Replacement by replacement: a nanobody against a DUF6916 domain-containing protein from unclassified Sphingomonas

Target, the DUF6916 domain-containing protein: MTVKFELTTFAPHVGTVFEATAHGYDEVLTLVEARPSRRAIEGADGQPFSLLLQGRRTDLYFNSGLVTLHHAVLGTMELAISPLGPRPDGTFEYQIVFN
Starting binder, a nanobody: QVQLQESGGGLVAAGGSLRLSCAASGNISGIRFMGWYRQAPGKERELVASITSAGYPTYADSVKGRFTISRDNAKNTVYLAMASLKPEDTAVYYCAALEADKSWPVVRVSDLRYYWGQGTQVTVSS

Folding the sequences together gives this model.
């Protein structure tokens, strides 16, 4: 069984939280933005998009890799996450890219 | 072992533009994030913008839409294009590089190692 994710899957949930778990650690990620990816080249297939998420912990961050995400409406999913760097308050931002 | 060389600061009128550069050298294989911090007199150093090696930027809310961070991986150089400058942007701007072990799936902040440039003054006159 294959689950397909689209921009419209996530866009209604901007401002809500996902509980992320990986390797025995937890994080709470707020979905800050869901947007189509830039299309610099013509003829791109499908609609690639990305999610921007902001964590709450200041003591650690998840490196690039798979995390389990739990959302109150969307349920459970496994997605590859990438850290983008620290924010001024010491939390970290993350990106999930869908091609 | 990581050296950061900054340039591009100066005095500019409000509404003006500046472009900062930061060239990294030395053993840069462990650098995960590069970016710009700033410190105004009497204030704490604050993150302005950061960028990954793949070119994904992050910005402080106070500069979003006015500043653009970019990088040239061939030169190991990070740039901060600053537009629509305000007197509140006056500060010493520091380039930073953050080193962490990429083999761990989770990185503790206590294990991050920061490298800093010497700082470059940006002064925005009203």

Residues are numbered sequentially along each chain as shown, not by an antibody scheme. Every structure and every outcome below is computed; nobody has tested these effects at the bench, so read them all as model predictions.

The site on the target is mostly strand. Its greasy part is Leu60, Tyr61, Phe62, Pro83, Leu84, Pro86 and Phe92, with Tyr25 close by. Charged Arg87 and Glu93 sit at one side, and the loop residues His23, Thr58, Asp59 and Asn63 line another. The starting binder lays Phe33 (CDR1) over target Tyr61 and the stretch from Pro83 to Pro86. Its CDR2 brings Thr52 and Tyr56 to target Leu84, and Thr58 to target Glu93. Its CDR3 pairs backbone to backbone with the target at three places: binder Pro105 with Asn63, Val107 with Tyr61, and Val109 with Asp59. Each candidate below is built on the best design so far, the incumbent, and compared with it.

The first candidate is W104F, in CDR3. I'd call W104F neutral for binding the target, as predicted, and the incumbent stays. The only contact modelled for Trp104 is a hydrogen bond from its backbone to target Asn63, and Phe104 keeps it. Since the side chain isn't seen touching the target, trading one aromatic ring for another probably has little to act on.

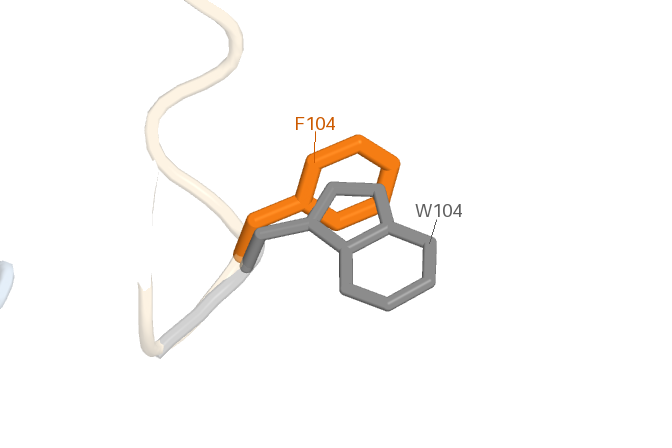
Close-up of W104F, with the old side chain in gray and the new one in orange; the target is drawn in blue, but none of its residues is close enough to appear. These views use one predicted model apiece and draw its polar contacts as dashes; the text counts only contacts that most of the models share.

Next is Y56L/T58G/L112R, two replacements in CDR2 and one in CDR3. Y56L/T58G/L112R — predicted call: much worse, so the incumbent stays. Before, Tyr56 lies against target Leu84 and Gln95, Thr58 hydrogen-bonds to target Glu93, and Leu112 rests on target Tyr61. The model can't place the new residues reliably, so there are no new contacts to read. Losing side chain at 56 and 58 while putting a charge beside Tyr61 is a plausible cause, but the three can't be separated.

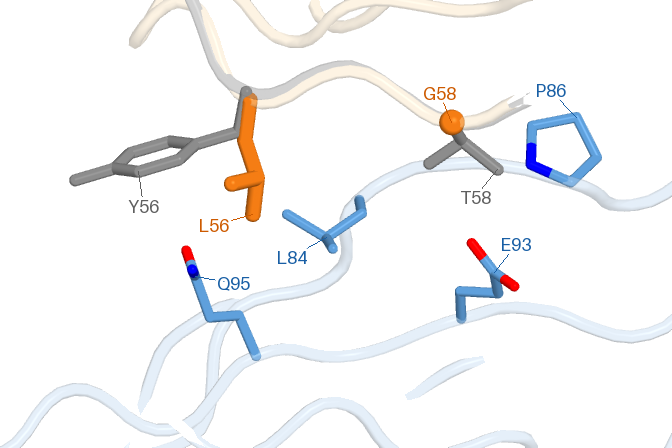
Close-up of Y56L and T58G, with the variant laid onto the earlier design's pose, near target residues Leu84, Pro86, Glu93 and Gln95.

Y56F tests position 56 alone. Regarding the target, the Y56F variant is predicted to be as good a binder as the incumbent, which is kept. Phe56 still covers target Leu84 and Gln95, though the neighboring Thr58 loses its hydrogen bond to target Glu93. The ring seems to be what matters here, more than the hydroxyl that tyrosine carries.

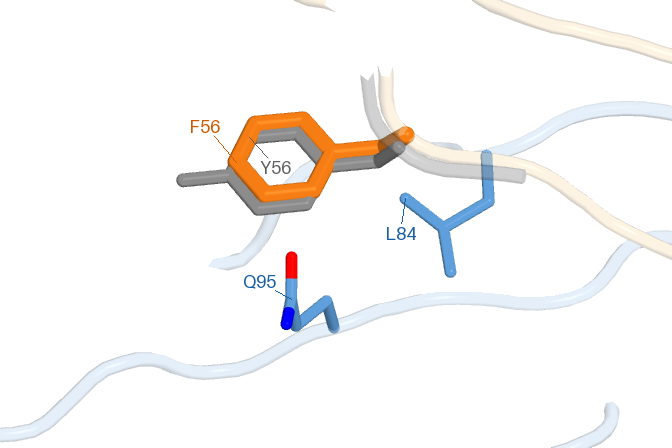
Close-up of Y56F beside target residues Leu84 and Gln95.

F33Y/R108P pairs a CDR1 replacement with one in CDR3. With F33Y/R108P in place, the target is expected to be engaged worse than by the incumbent, which stays. Phe33 covers five target residues; Tyr33 keeps only Leu84 and Gly85. Arg108 had a hydrogen bond to target Tyr25, while Pro108 just grazes Asp59, Leu60 and Tyr61. Binder Val109 picks up target Thr58 and Leu60, but Leu47 lets go of Pro86. Proline can't replace arginine's polar, charged group, which may be part of the cost; how much belongs to F33Y is unknown.

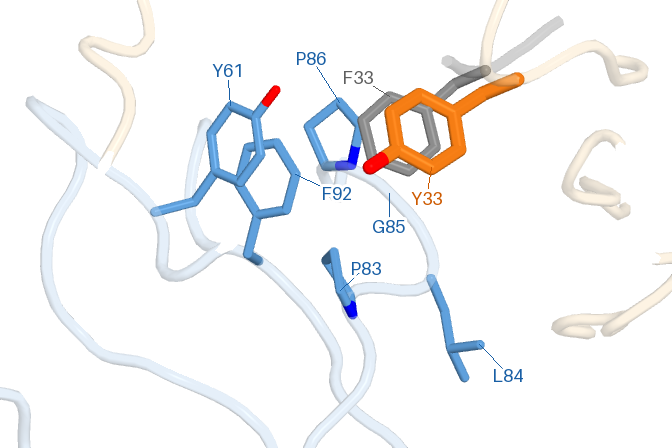
Close-up of F33Y near target residues Tyr61, Pro83, Leu84, Gly85, Pro86 and Phe92.

D101N is a single replacement in CDR3. Following D101N, this binder is predicted to bind the target as tightly as the incumbent, so nothing is carried forward. Asp101 makes only marginal contact with target Asn63, and Asn101 does the same. Asparagine is nearly the same size without the charge, so that charge probably isn't doing much here.

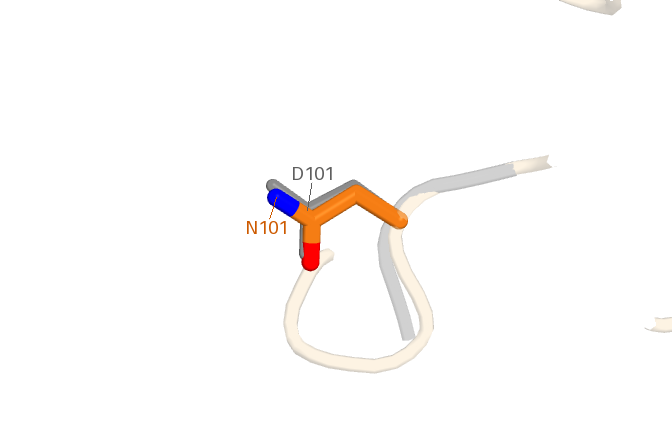
Close-up of D101N, where no target residue is close enough to be drawn.

F33Q/T52D/A100V changes one residue in each CDR. The F33Q/T52D/A100V change seems to hurt, and badly, by the model's reckoning; the incumbent stays. Phe33 has its broad greasy contact, Thr52 sits on target Leu84, and Ala100 is only at the edge of Tyr61. None of the three new residues gets a dependable placement. A polar amide and a negative charge facing prolines and a leucine are a poor match on general grounds, though the blame can't be divided.

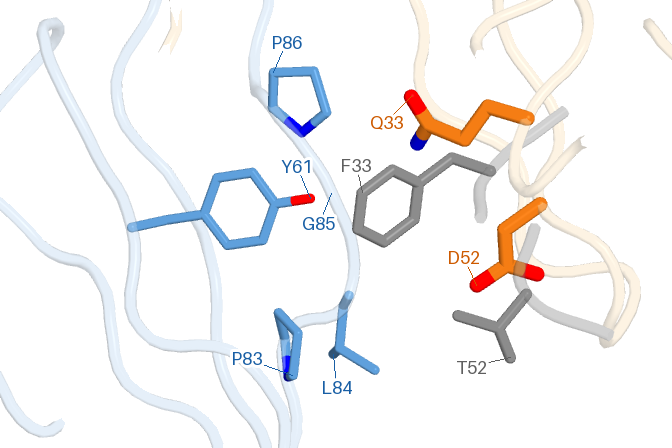
Close-up of F33Q and T52D around target residues Tyr61, Pro83, Leu84, Gly85 and Pro86.

S53G/A54G/V107I makes two changes in CDR2 and one in CDR3. I'd call S53G/A54G/V107I neutral for binding the target, again as a prediction, and the incumbent is unchanged. Ser53 and Ala54 have no lasting contact with the target, and neither do the glycines. Ile107 keeps both the backbone pairing with target Tyr61 and the packing on Tyr61 and Asn63. Isoleucine is valine with one more carbon, so a similar fit is no surprise.

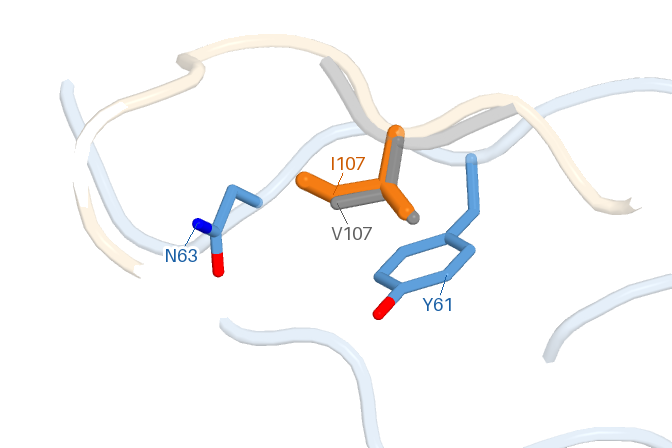
Close-up of V107I next to target residues Tyr61 and Asn63.

T52V is a lone CDR2 replacement. T52V — predicted call: no difference, and the incumbent stays. Thr52 rests on target Leu84, and so does Val52. The two side chains are almost the same shape, which suggests that threonine's hydroxyl isn't earning anything in this setting.

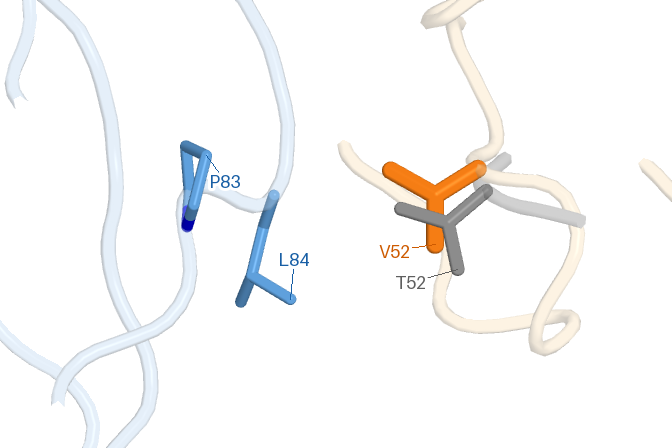
Close-up of T52V facing target residues Pro83 and Leu84.

R32M/P105D joins a CDR1 replacement to a CDR3 one. Regarding the target, the R32M/P105D variant is predicted to be a better binder than the incumbent, and both replacements are carried forward. Arg32 hardly reached target Tyr61; Met32 lies against Tyr61, Pro83 and Leu84. Phe33 gives up those same three residues, so the two neighbors partly swap roles. Asp105 retains the packing on target His23 and the backbone pairing with Asn63. Binder Thr58 and Ala60 also gain contacts with Arg87 and Pro88. A flexible, greasy methionine suits this patch better than a charged arginine, but the pair was tried together, so the gain can't be assigned.

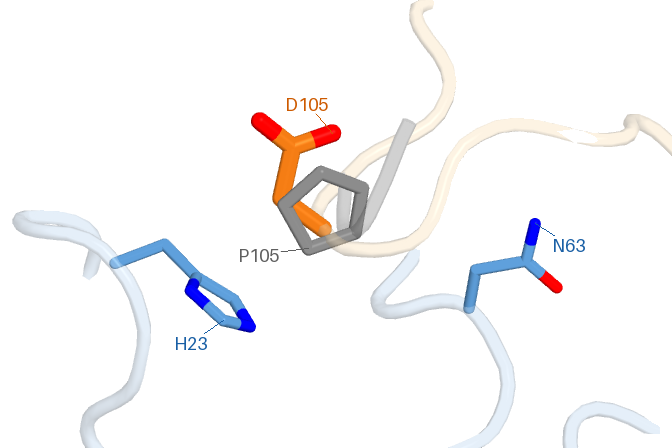
Close-up of P105D near target residues His23 and Asn63.

V109F goes to the CDR3 residue opposite target Asp59. With V109F in place, the target is predicted to be engaged far worse than by the incumbent, which stays. Oddly, the contact list gets longer: Phe109 keeps the backbone pairing with Asp59 and the packing on Asp59 and Phe92, and adds Thr58, Leu60 and Tyr61. Meanwhile Met32 loses Pro83 and Leu84, and Thr58 loses Arg87. Phenylalanine is much bulkier than valine, so crowding is my best guess. More contacts are not automatically better binding.

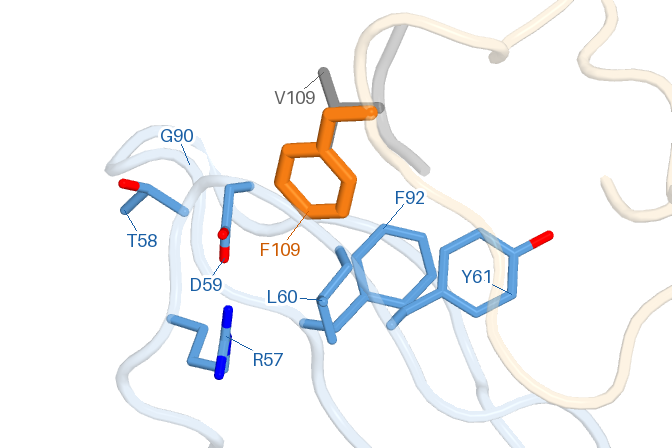
Close-up of V109F among target residues Arg57, Thr58, Asp59, Leu60, Tyr61, Gly90 and Phe92.

Y56K/D105Y/V109H changes one CDR2 and two CDR3 residues. Following Y56K/D105Y/V109H, this binder is predicted to bind the target much less tightly, so the incumbent stays. Lys56 touches target Leu52, as Tyr56 does, and Leu84 too. Tyr105 keeps the contacts of Asp105 with His23 and Asn63. His109 keeps the backbone pairing and adds a side-chain hydrogen bond to the backbone of target Thr58, but drops Phe92. Swapping valine for a larger, more polar ring may be the trouble, though this trio can't prove it.

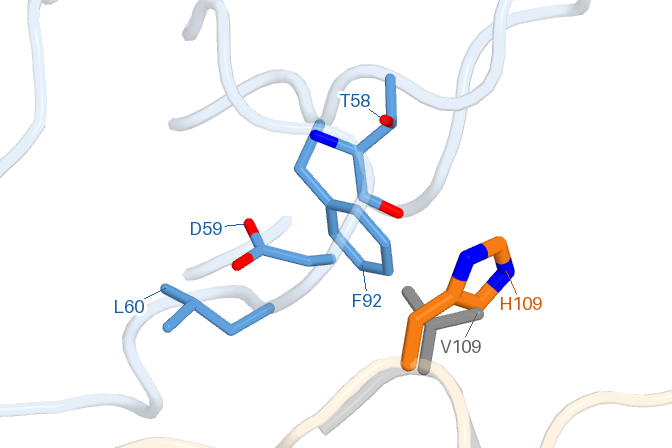
Close-up of V109H by target residues Thr58, Asp59, Leu60 and Phe92.

D101T/V107A is a CDR3 pair. The D101T/V107A change seems to hurt, with a large predicted loss, and the incumbent stays. In this incumbent, Asp101 has a backbone hydrogen bond to target Asn63, and Val107 pairs with Tyr61 while packing on Tyr61 and Asn63. The model gives no trustworthy position for either new residue. Alanine offers less greasy surface than valine, which may contribute, but the two changes are not separated.

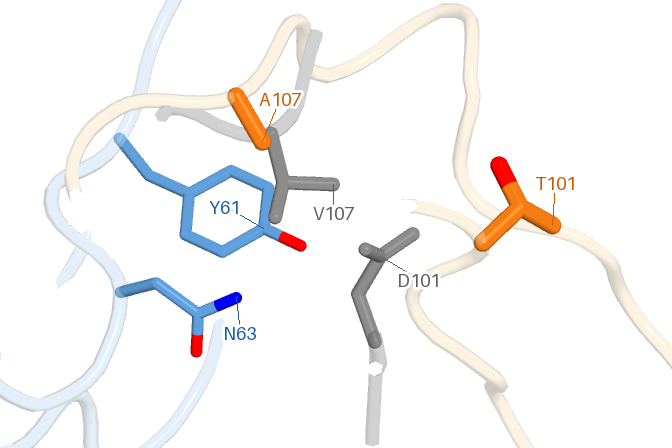
Close-up of V107A and D101T beside target residues Tyr61 and Asn63.

T52N returns to position 52 in CDR2. I'd call T52N a winner for binding the target, on the model's prediction, and it becomes part of the incumbent. Asn52 still packs on target Leu84 and adds a side-chain hydrogen bond to the backbone of Pro83. Phe33 regains Tyr61, Pro83 and Leu84, while Met32 lets go of them. Asparagine's longer, polar amide probably helps by reaching a backbone partner that threonine wasn't using.

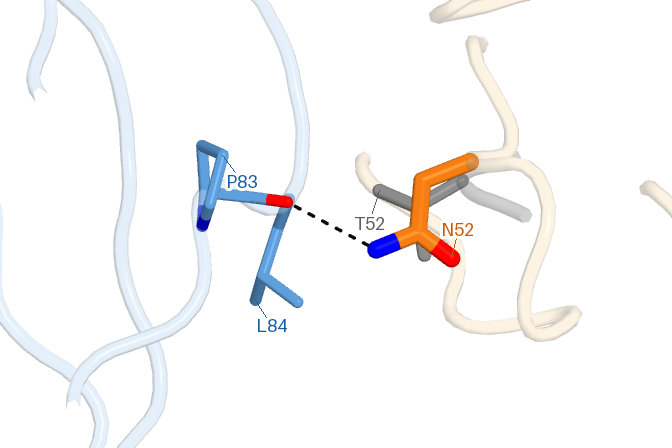
Close-up of T52N at target residues Pro83 and Leu84, with the old binder laid onto the new pose.

S53G/T58I/V107I makes two replacements in CDR2 and one in CDR3. S53G/T58I/V107I — predicted call: better, and all three are carried forward. Thr58 packed on target Leu84 and Glu93; Ile58 covers those plus Gly85 and Arg87. Gly53 still has no steady contact, and Ile107 repeats what Val107 did. Ser50 gains a side-chain hydrogen bond to the backbone of Pro86. Against that, Asn52 loses its bond to Pro83 and binder Asp61 its salt bridge with Arg87. The larger greasy side chain at 58 is the likeliest contributor, but the trio doesn't isolate it.

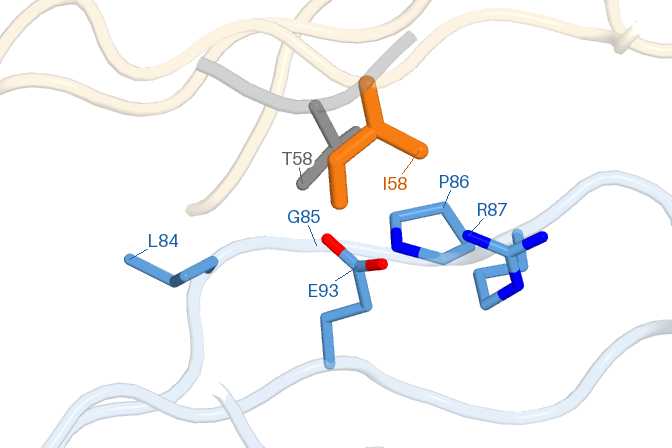
Close-up of T58I over target residues Leu84, Gly85, Pro86, Arg87 and Glu93.

N52S/Y56D/V109T changes two CDR2 residues and one in CDR3. Regarding the target, the N52S/Y56D/V109T variant is predicted to be a worse binder than the incumbent, which stays. Ser52 only skims Leu84, where Asn52 had skimmed Pro83 as well. Asp56 still meets Leu84. Thr109 keeps valine's contacts and adds side-chain hydrogen bonds to the backbone of target Thr58 and Asp59. Elsewhere, Ser50 loses Pro86 entirely. A charged aspartate is a poor stand-in for an aromatic ring against leucine, which may matter, but the shares are unknown.

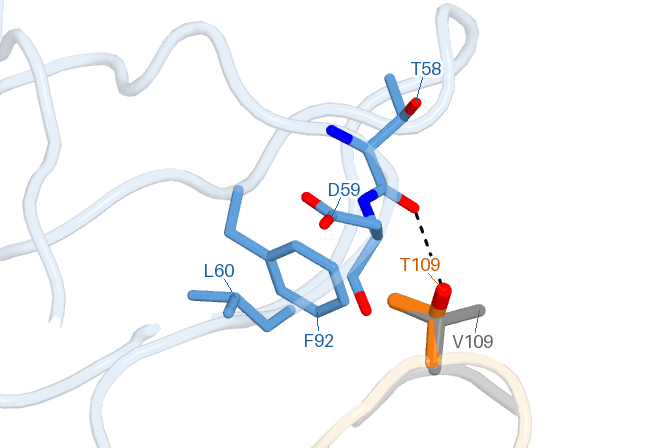
Close-up of V109T with target residues Thr58, Asp59, Leu60 and Phe92.

M32F/V109I pairs CDR1 with CDR3. With M32F/V109I in place, the target is predicted to be engaged far worse than by the incumbent, which is retained. Met32 packs on target Tyr61; Phe32 only brushes it. Ile109 keeps everything Val109 had and adds Leu60 and Tyr61. Asp105 gains a hydrogen bond to His23, while Val106 loses its contact there. Extra bulk at 109 could again be a problem, but M32F may share the blame.

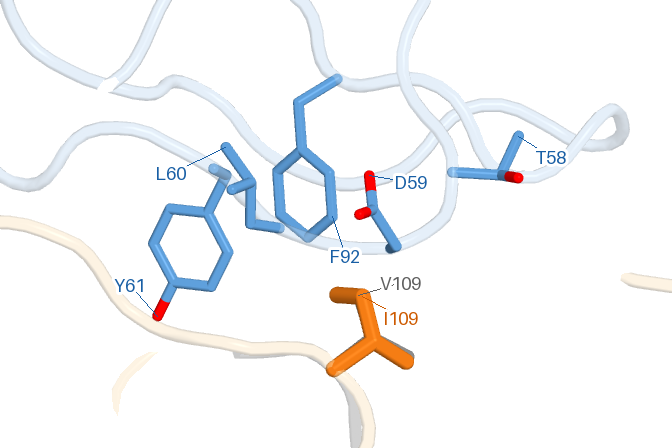
Close-up of V109I among target residues Thr58, Asp59, Leu60, Tyr61 and Phe92.

F33L/Y56R/D105H touches all three CDRs. Following F33L/Y56R/D105H, this binder is predicted to bind the target less tightly, and the incumbent stays. Phe33 now covers six target residues, from Tyr61 to Phe92; Leu33 only lightly meets Leu84, Gly85 and Pro86. Arg56 forms a salt bridge with target Glu93 but sits close to the like-charged Arg87. His105 keeps the contacts of Asp105. Leucine is smaller than phenylalanine and has no ring, so lost coverage at 33 is a reasonable suspect, not a proven one.

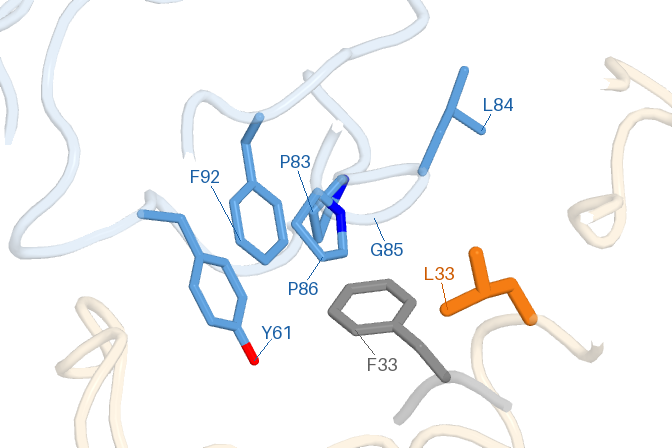
Close-up of F33L around target residues Tyr61, Pro83, Leu84, Gly85, Pro86 and Phe92.

D105F looks at CDR3 position 105 by itself. The D105F change seems to do nothing, as far as the model predicts, so Asp105 stays. Phe105 keeps His23 and the backbone pairing with Asn63, and spreads onto Ala22, Phe62, Ser64, Gly65 and Val67. Val106 loses His23. The contacts alone don't explain why so much added surface brings no predicted gain.

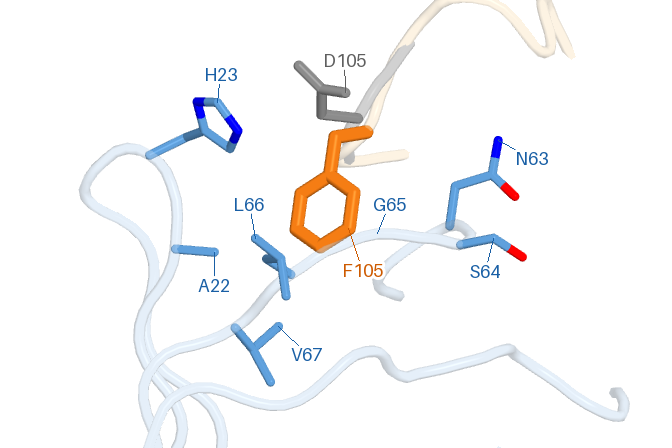
Close-up of D105F near target residues Ala22, His23, Asn63, Ser64, Gly65, Leu66 and Val67.

The overall best is therefore the incumbent that came out of S53G/T58I/V107I. Relative to the start it carries R32M/T52N/S53G/T58I/P105D/V107I, and it is predicted to bind far better than the starting design.

Final binder: QVQLQESGGGLVAAGGSLRLSCAASGNISGIMFMGWYRQAPGKERELVASINGAGYPIYADSVKGRFTISRDNAKNTVYLAMASLKPEDTAVYYCAALEADKSWDVIRVSDLRYYWGQGTQVTVSS

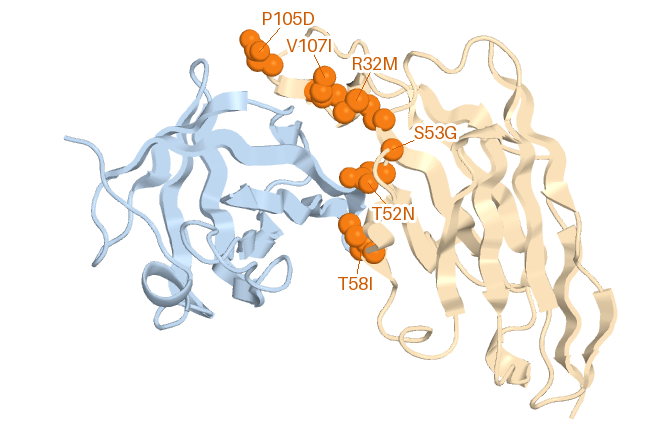
The whole final complex, with the target in pale blue, the binder in pale orange, and the side chains that differ from the start as orange spheres.

So what does this target want from a binder, going by the predictions? First, a large aromatic at binder position 33 over target Tyr61, Pro83 to Pro86 and Phe92. Phe33 is favored; tyrosine, glutamine and leucine all appear in losing candidates, though never alone. Position 32 beside it does well with methionine, which arrived together with P105D.

In CDR2, position 58 favors a greasy, branched side chain over target Leu84 and the neighboring Arg87 and Glu93. Ile58 is the prime suspect for its trio's gain, because S53G and V107I were in a neutral candidate earlier, albeit on an older background. Position 52 favors asparagine, the one replacement there that wins by itself; valine merely equals threonine. Position 56 accepts tyrosine or phenylalanine against Leu84, while leucine, lysine, aspartate and arginine turn up only in losing combinations.

In CDR3, the backbone pairing with target Asp59, Tyr61 and Asn63 is the common thread. Keep valine at 109: phenylalanine alone is predicted to be much worse, and histidine, threonine and isoleucine all sit in losing sets. Position 107 takes valine or isoleucine, with alanine in doubt. Position 105 is tolerant, since aspartate and phenylalanine come out even. W104F and D101N are also neutral. Arg108 and Leu112 look worth keeping for Tyr25 and Tyr61, although each was only changed in company.

What to avoid, then, is polar or charged side chains facing the Pro83 to Pro86 patch unless they have a partner, as Asn52 found in the backbone of Pro83, and extra bulk at 109. Don't judge a replacement by its number of contacts either: V109F and D105F both gain plenty, and neither is predicted to improve binding.